Designing a nanobody against gamma-glutamylcyclotransferase

The target was a gamma-glutamylcyclotransferase from Motiliproteus, possibly one domain of it. The site combined helices bearing arginines and hydrophobic side chains with neighbouring loops rich in charged residues.

Target sequence: MNSSMRHPARQVLYLAYGSNLHPQRLGARLSRCTLVARVEIADRRLDFSKRGRDGSGKCTLTELPGHTSFGALFQIPADQIPLLDRIEGGYQRLSIGLDLDGKRQEGFTYLAEPALIETTLLPFDWYLALVTLGARYLGLPPQYQQQLAIQQSRQDLRPEAEVSYQQIAPLDHPDHRRCQHELLEAKLIDWRI

Starting nanobody: QVQLQESGGGLVQPGGSLRLSCAASGSIFNIIMMGWYRQAPGKQREQVATITDSGATDYADSVKGRFTISRDNAKNTVYLQMNSLKPEDTAVYYCNAKRLLDSGIVLSSWGQGTQVTVSS

Predicted structure:
Amino acid sequence: MNSSMRHPARQVLYLAYGSNLHPQRLGARLSRCTLVARVEIADRRLDFSKRGRDGSGKCTLTELPGHTSFGALFQIPADQIPLLDRIEGGYQRLSIGLDLDGKRQEGFTYLAEPALIETTLLPFDWYLALVTLGARYLGLPPQYQQQLAIQQSRQDLRPEAEVSYQQIAPLDHPDHRRCQHELLEAKLIDWRI
Amino acid sequence: QVQLQESGGGLVQPGGSLRLSCAASGSIFNIIMMGWYRQAPGKQREQVATITDSGATDYADSVKGRFTISRDNAKNTVYLQMNSLKPEDTAVYYCNAKRLLDSGIVLSSWGQGTQVTVSS
């Protein structure tokens, strides 16, 4: 069997739950990604307690029985994992088990390194907007989107913040319903730290 | 800021070859990926080839086997070797560099572009 004909470039499944929810956002950070599914994440709360290099709160998932979070599942080339690891500094990469449309699949995600969890942080408002627009793009539950809408945030007053605010408008589309109908449904079913 | 200077474009016959260069200068220490994109008249800009700081490459299907991207880290320069050129390769070719900021934003910088014309 010809190895070049056995597989196209090796693909892996990446679970995003923060600013990478929107495929245009993730696509700007990687050379290639394909949005596959919405993901239900049981017994975890989304919060903004991961300390970023800019001093702001970034997303992580905190274990909290009875709470449900949501994410996006992307297919990406495996050789882009080192690039994503660079982008996700201060996070721990871990393997996960997924139920994707009734079939067990393997993937990975990122959780904040424990040493970088700081519960008093606030996200910058542009970062929260990226998460919120991703949740809207995916059609995540209205109650979940409402929780994002009331999340406290702060203005980014750094001299170079304009570049960050410029990331918002390209993602602010009025109609995502067509894309949402094509998404598969998945559940995160185990964590493998 | 990152400044990108492309060179190497021109007019070439079908089946010919060109080598594009892109030199990066300025704030280059956090560049995580560089690449080449192209835009033909009336079309959207499309990815041609990219190379990461770890050396991983990615190519558009239309150029696989004909184009090769490479990087000279000492010169902060990327190259696109274009062989077996076809009329459909005619486009303005743009260099792109992606830089990771402390905010987590991946910021693209673009060159001014260099014209490649393939015609008999």

Nothing here was measured: the structures were predicted, and each outcome came from comparing computed interfaces. Each design was built on the incumbent, the best design so far, and judged against it. Numbering runs sequentially along each chain, without an antibody scheme. Mutated residues are the binder's, and the residues they touch are the target's.

1. D53E + D58V changed CDR2, where Asp53 formed a salt bridge with Arg86, and Asp58 lay against Ser31 and paired with Arg32. The design was predicted to bind more tightly and became the incumbent. Glu53 kept its bridge, while Val58 traded Arg32 for packing against Pro77 and Gln80, and binder Thr50 gained a hydrogen bond to Ser31. Neither mutation could be credited alone.

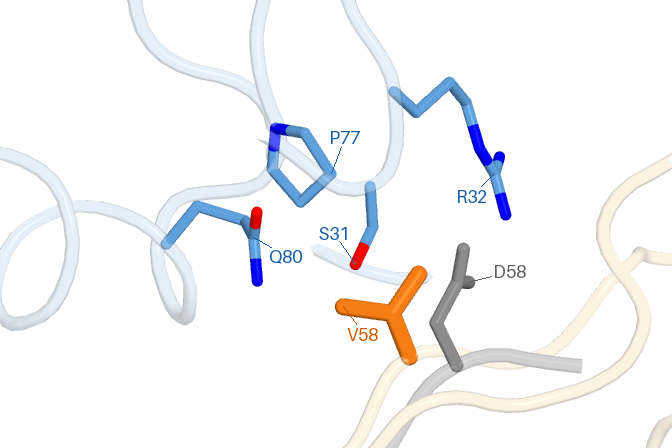
D58V near target Ser31, Arg32, Pro77 and Gln80, with the old side chain gray, the new one orange and target residues blue. Each close-up shows one of several predicted models, with close polar atoms joined by dashes; some don't hold up in repeat predictions, and the text doesn't count them.

2. Y59H + S103N + V106L came next. Tyr59 grazed Arg32; in CDR3, Ser103 made a backbone hydrogen bond to Lys58 and leaned on Trp126, while Val106 touched Arg29 and Ile87. Predicted binding was far weaker. Asn103 reached Ser164 but lost Lys58, and binder Lys98 lost its bond to Ala28, suggesting that the loop had shifted.

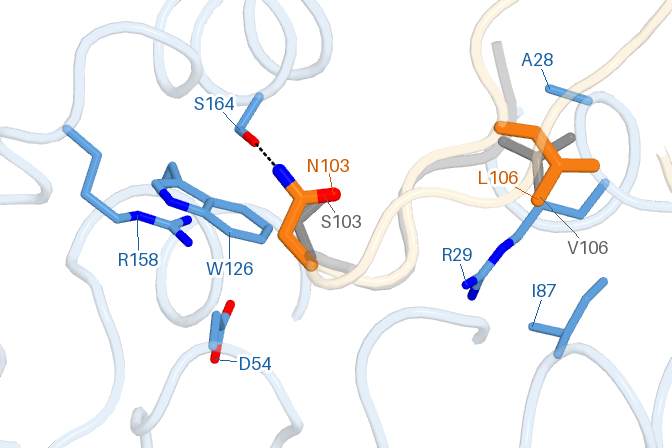
S103N and V106L near target Arg29, Ile87, Trp126 and Ser164.

3. T57I + D102E replaced a threonine that brushed Asp79 and an aspartate salt-bridged to Arg53. Predicted binding was essentially unchanged, and the incumbent stayed. Glu102 lost the bridge, but binder Asp61 formed one with Arg32, perhaps compensating.

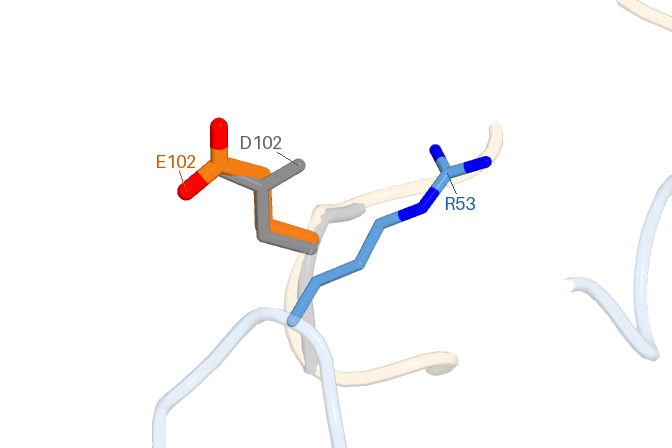
D102E beside target Arg53.

4. T50D + T52Y + Y59P altered Thr50, hydrogen-bonded to Ser31; Thr52, resting on Leu83; and Tyr59, at the edge of Arg32. This design was predicted to bind far more weakly. Tyr52 added contact with Gln80, but binder Val58 lost Pro77 and Gln80, and Lys98 again lost Ala28. The bulky ring or the rigid proline may have displaced CDR2.

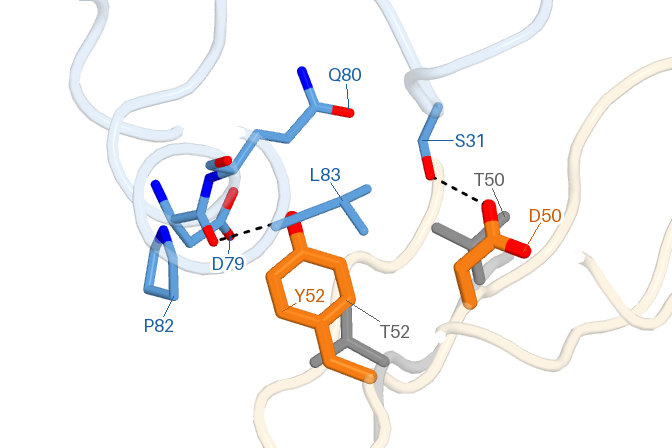
T52Y and T50D near target Ser31, Gln80 and Leu83.

5. T57N + Y59W + K98E changed two residues that only skimmed Asp79 and Arg32, plus Lys98, which donated a hydrogen bond to the Ala28 backbone. Far weaker binding was predicted, with no reliable pose. Glutamate cannot normally donate that bond, which offered one possible explanation.

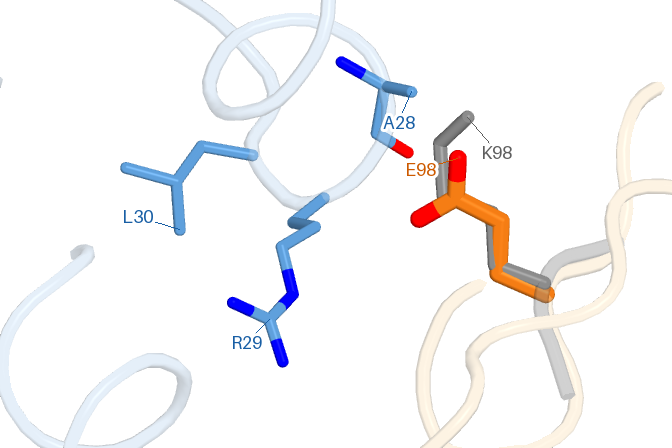
K98E laid onto the earlier design's pose, near target Ala28, Arg29 and Leu30.

6. T50V + D102G + L107F removed Thr50's hydroxyl from Ser31 and Asp102's charge from Arg53, and enlarged Leu107, which touched Val163. The result was predicted to bind much more weakly. Its placement was too uncertain for contacts to reveal the cause.

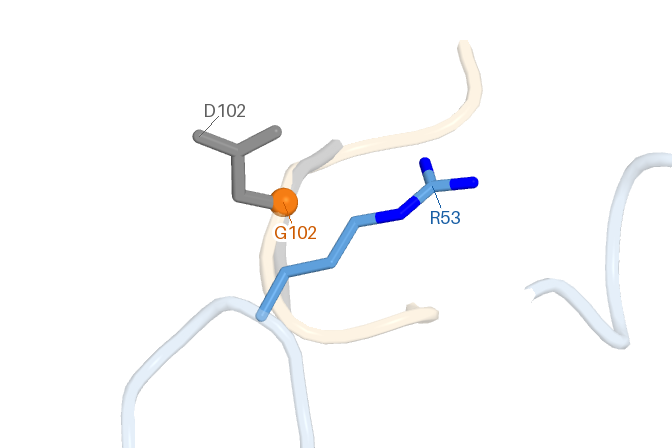
D102G beside target Arg53.

7. I32Q + M33Q made CDR1 more polar. Ile32 had rested on Leu83, Arg86 and Ile87, and Met33 on Leu30, Ser31 and Leu83. Predicted binding weakened sharply, and no dependable complex emerged. Amides probably suited this largely hydrophobic patch poorly, since burying them costs hydrogen bonds to water.

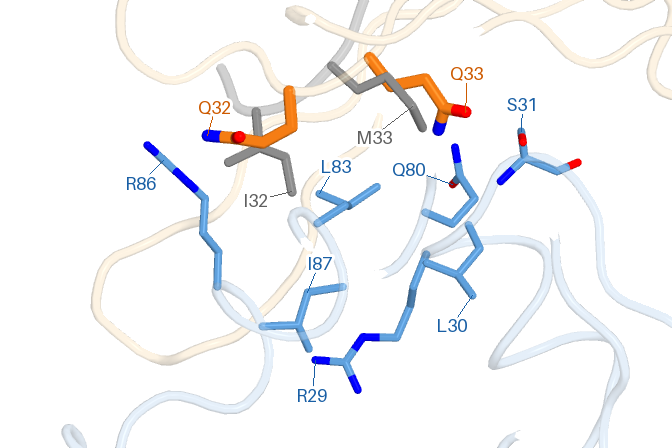
M33Q and I32Q near target Leu30, Leu83, Arg86 and Ile87.

8. A56N + I105L + L107K involved Ala56, just short of Asp79; Ile105, against Trp126, Ser164 and Gln167; and Leu107, on Val163. The combination was predicted to bind far more weakly. Asn56 reached Asp79, but Leu105 left Trp126 for Val163, which Lys107 hardly touched. Looser CDR3 packing may have outweighed the gains.

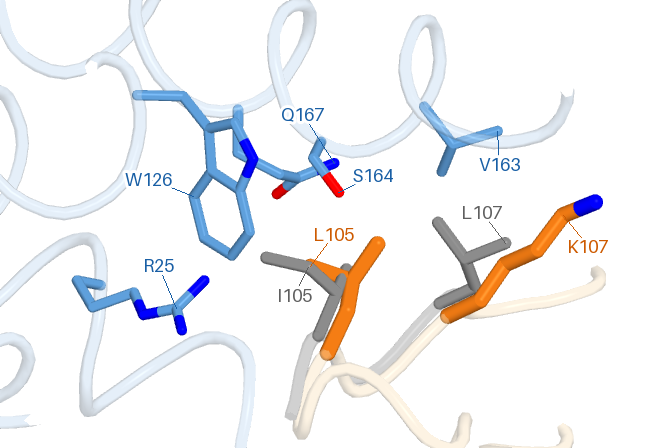
I105L and L107K near target Trp126, Val163, Ser164 and Gln167.

9. L100D + S103G + G104S changed Leu100, which covered Arg86 and Ile87, along with Ser103 and Gly104, whose backbones bonded to Lys58 and Arg29. Binding was predicted to be much weaker, and the pose was unresolved. A charge against Ile87 or an altered loop shape could have been responsible.

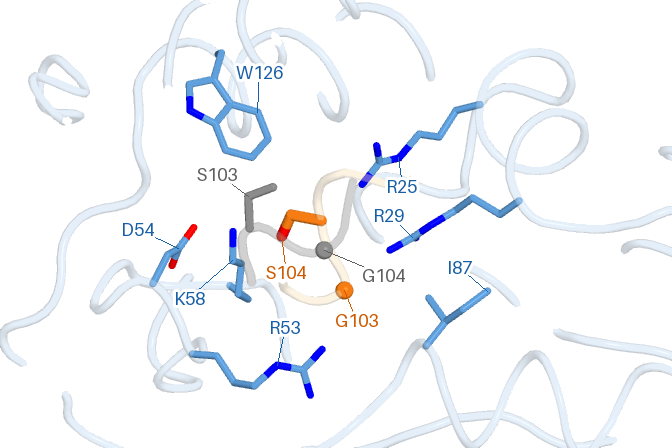
S103G and G104S laid onto the earlier design's pose, near target Arg29, Lys58 and Trp126.

10. I32L + T52R + G104Y replaced Ile32, on Leu83, Arg86 and Ile87; Thr52, on Leu83; and Gly104, bonded to Arg29. The prediction was for far weaker binding, without a trustworthy pose. Tyrosine may not have fitted in place of glycine, and Arg52 brought positive charge to an arginine-rich site.

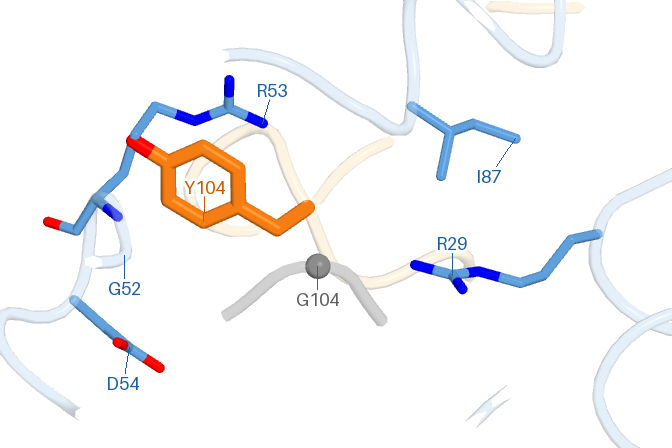
G104Y laid onto the earlier design's pose, near target Arg29, Arg53 and Ile87.

11. T50I + D102Q + S103T changed the partners of Ser31, Arg53 and Lys58, respectively. This design was predicted to bind much more weakly. No convincing complex formed in the model, leaving the cause open.

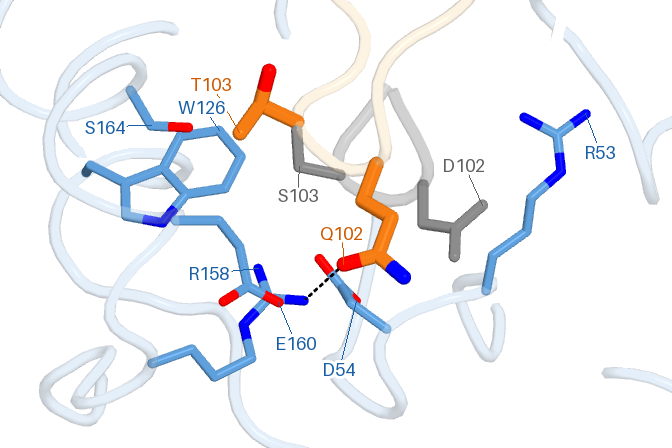
S103T and D102Q near target Arg53, Asp54 and Trp126.

12. S54A + S103D + I105T changed Ser54, which had no steady partner; Ser103, by Lys58 and Trp126; and Ile105, against Trp126, Ser164 and Gln167. Tighter binding was predicted, making this the incumbent. Asp103 kept the serine's contacts and added a salt bridge to Arg158 and a hydrogen bond to Ser164, despite like charges nearby at Asp54 and Asp156. Thr105 hydrogen-bonded to Ser164 and Gln167, while Ala54 touched nothing. The new polar network probably accounted for the gain.

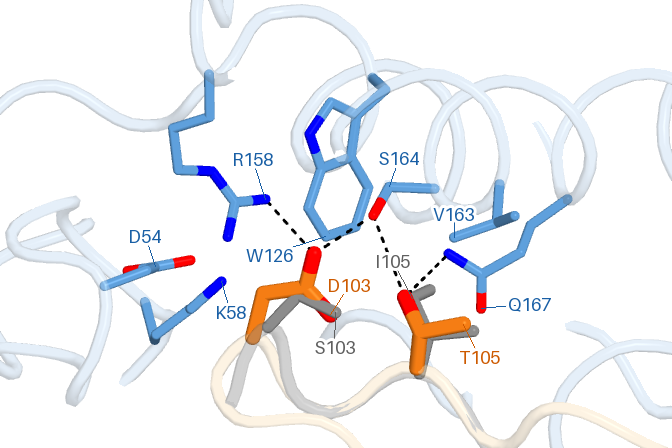
S103D and I105T near target Lys58, Trp126, Arg158, Ser164 and Gln167.

13. L101Y + T105D replaced Leu101, which grazed Val163, and Thr105, bonded to Ser164 and Gln167. Predicted binding became far weaker. Tyr101 reached Glu160, and Asp105 paired with Arg25 but lost Gln167. Binder Asp103 slipped away from Lys58 and Trp126, so the new bridge may have pulled the loop out of place.

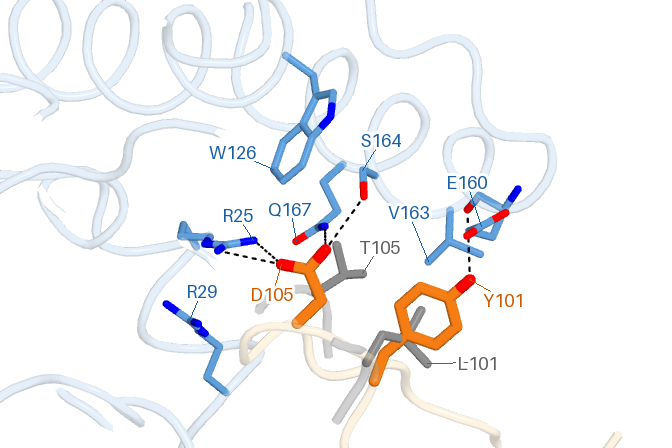
T105D and L101Y near target Arg25, Glu160, Ser164 and Gln167.

14. K98V + G104Y + T105L changed residues hydrogen-bonded to Ala28, to Arg29, and to Ser164 and Gln167, respectively. The design was predicted to bind far more weakly and had no credible pose. Valine and leucine side chains cannot make such bonds, and tyrosine may again have crowded the loop.

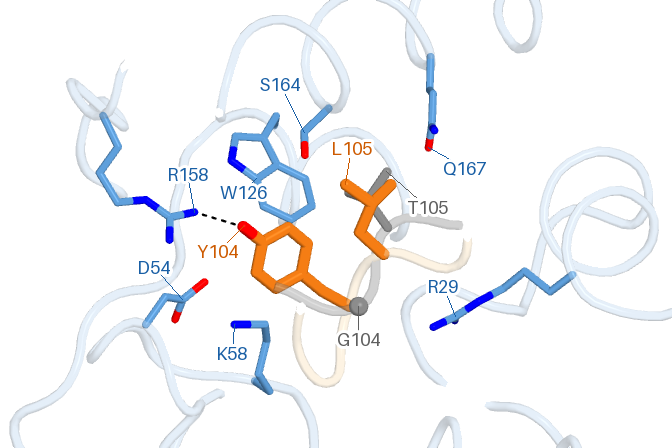
G104Y and T105L near target Arg29, Ser164 and Gln167.

15. T50V + V58D + L107I altered Thr50 and Val58, both against Ser31, and Leu107, on Val163. The design was predicted to bind more tightly and took over as incumbent. Restored Asp58 hydrogen-bonded to Ser31 and regained Arg32, while Val50 and Ile107 made only marginal contact. Aspartate probably suited this polar spot, hinting that D53E had driven the gain in design 1, although the surrounding sequence had since changed.

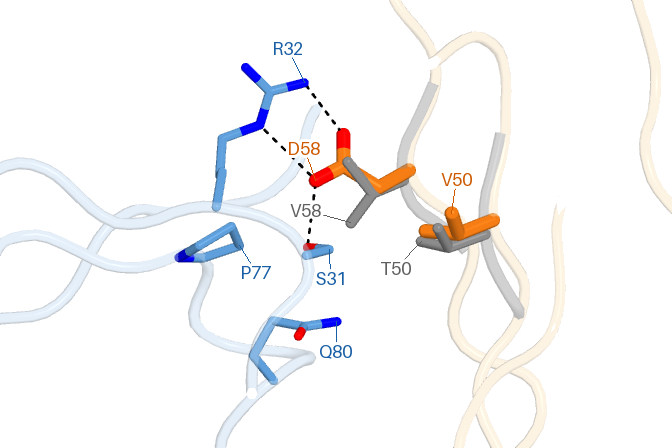
V58D and T50V near target Ser31 and Arg32.

16. K98R + T105D + I107Y changed Lys98, bonded to Ala28; Thr105, bonded to Ser164 and Gln167; and Ile107, skimming Val163. Weaker binding was predicted. Arg98 added backbone partners at Gly27 and Leu30, and Tyr107 lay against Val163. However, Asp105 again paired with Arg25 while binder Asp103 lost Lys58 and Trp126, strengthening the suspicion from design 13.

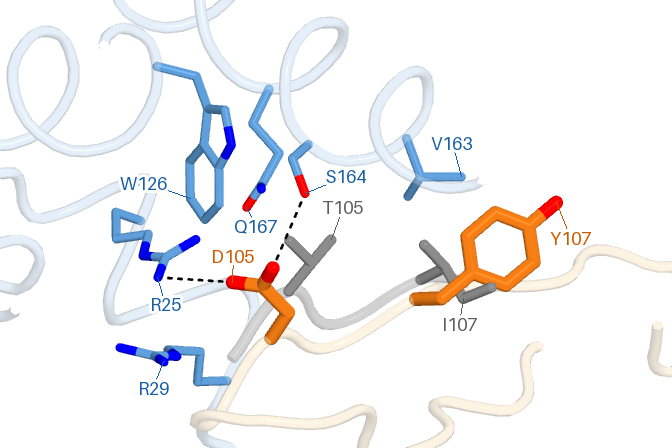
T105D and I107Y near target Arg25, Val163, Ser164 and Gln167.

17. T52W + D103N enlarged Thr52, which brushed Gln80 and Leu83, and neutralized Asp103, the partner of Arg158. Predicted binding was much weaker, with the nanobody's placement uncertain. Either tryptophan's bulk or the missing salt bridge could have explained it.

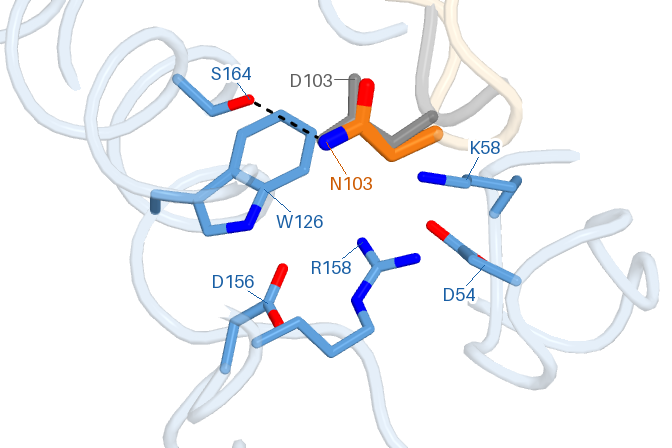
D103N near target Lys58, Trp126, Arg158 and Ser164.

18. K98R + D103P replaced Lys98, bonded to Ala28, and Asp103, which engaged Lys58, Trp126, Arg158 and Ser164. This pair was predicted to bind more weakly. Arg98 again gained backbone bonds, but Pro103 touched only Asp54, and binder Thr105 lost its bonds to Ser164 and Gln167. Dismantling that network probably cost more than arginine added.

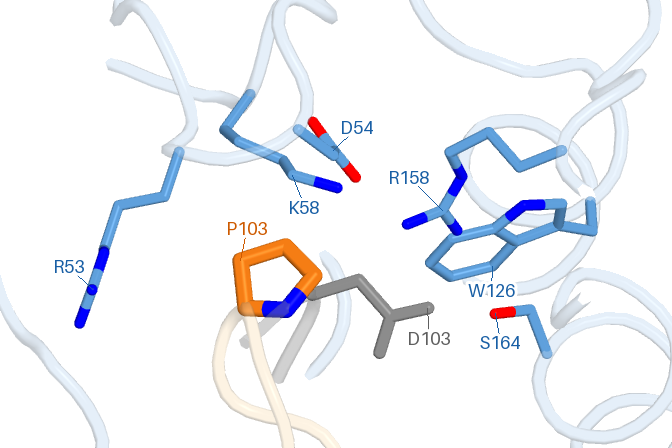
D103P near target Asp54, Lys58, Trp126 and Arg158.

Design 15 was the best overall, carrying T50V + D53E + S54A + S103D + I105T + L107I. Its modelled interface was confident, and it was predicted to bind far more tightly than the starting nanobody.

Final nanobody: QVQLQESGGGLVQPGGSLRLSCAASGSIFNIIMMGWYRQAPGKQREQVAVITEAGATDYADSVKGRFTISRDNAKNTVYLQMNSLKPEDTAVYYCNAKRLLDDGTVISSWGQGTQVTVSS

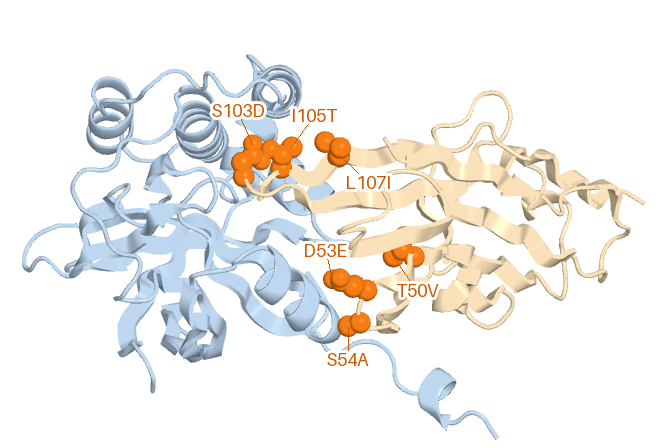
The final complex, with the target pale blue, the binder pale orange and side chains differing from the start as orange spheres.

The predictions favored a binder with a hydrophobic core of contacts and well-placed acids around it. Binder Ile32, Met33 and Leu100 together covered target Leu30, Leu83 and Ile87. Binder Glu53, Asp58, Asp102 and Asp103 paired with target Arg86, Arg32, Arg53 and Arg158, respectively, although the bridge from position 102 could be lost without a net change. In CDR3, the favored arrangement had lysine at 98 bonding to the target's Ala28 backbone, glycine at 104 beside Arg29, and threonine at 105 facing Ser164 and Gln167.

Because mutations always came in groups, these preferences remained inferences. The predictions argued against polar replacements at binder positions 32, 33 and 100, large side chains at 52, any side chain at 104, and giving up aspartate at 103. They also disfavored aspartate at 105, whose extra salt bridge came with lost contacts elsewhere in the loop.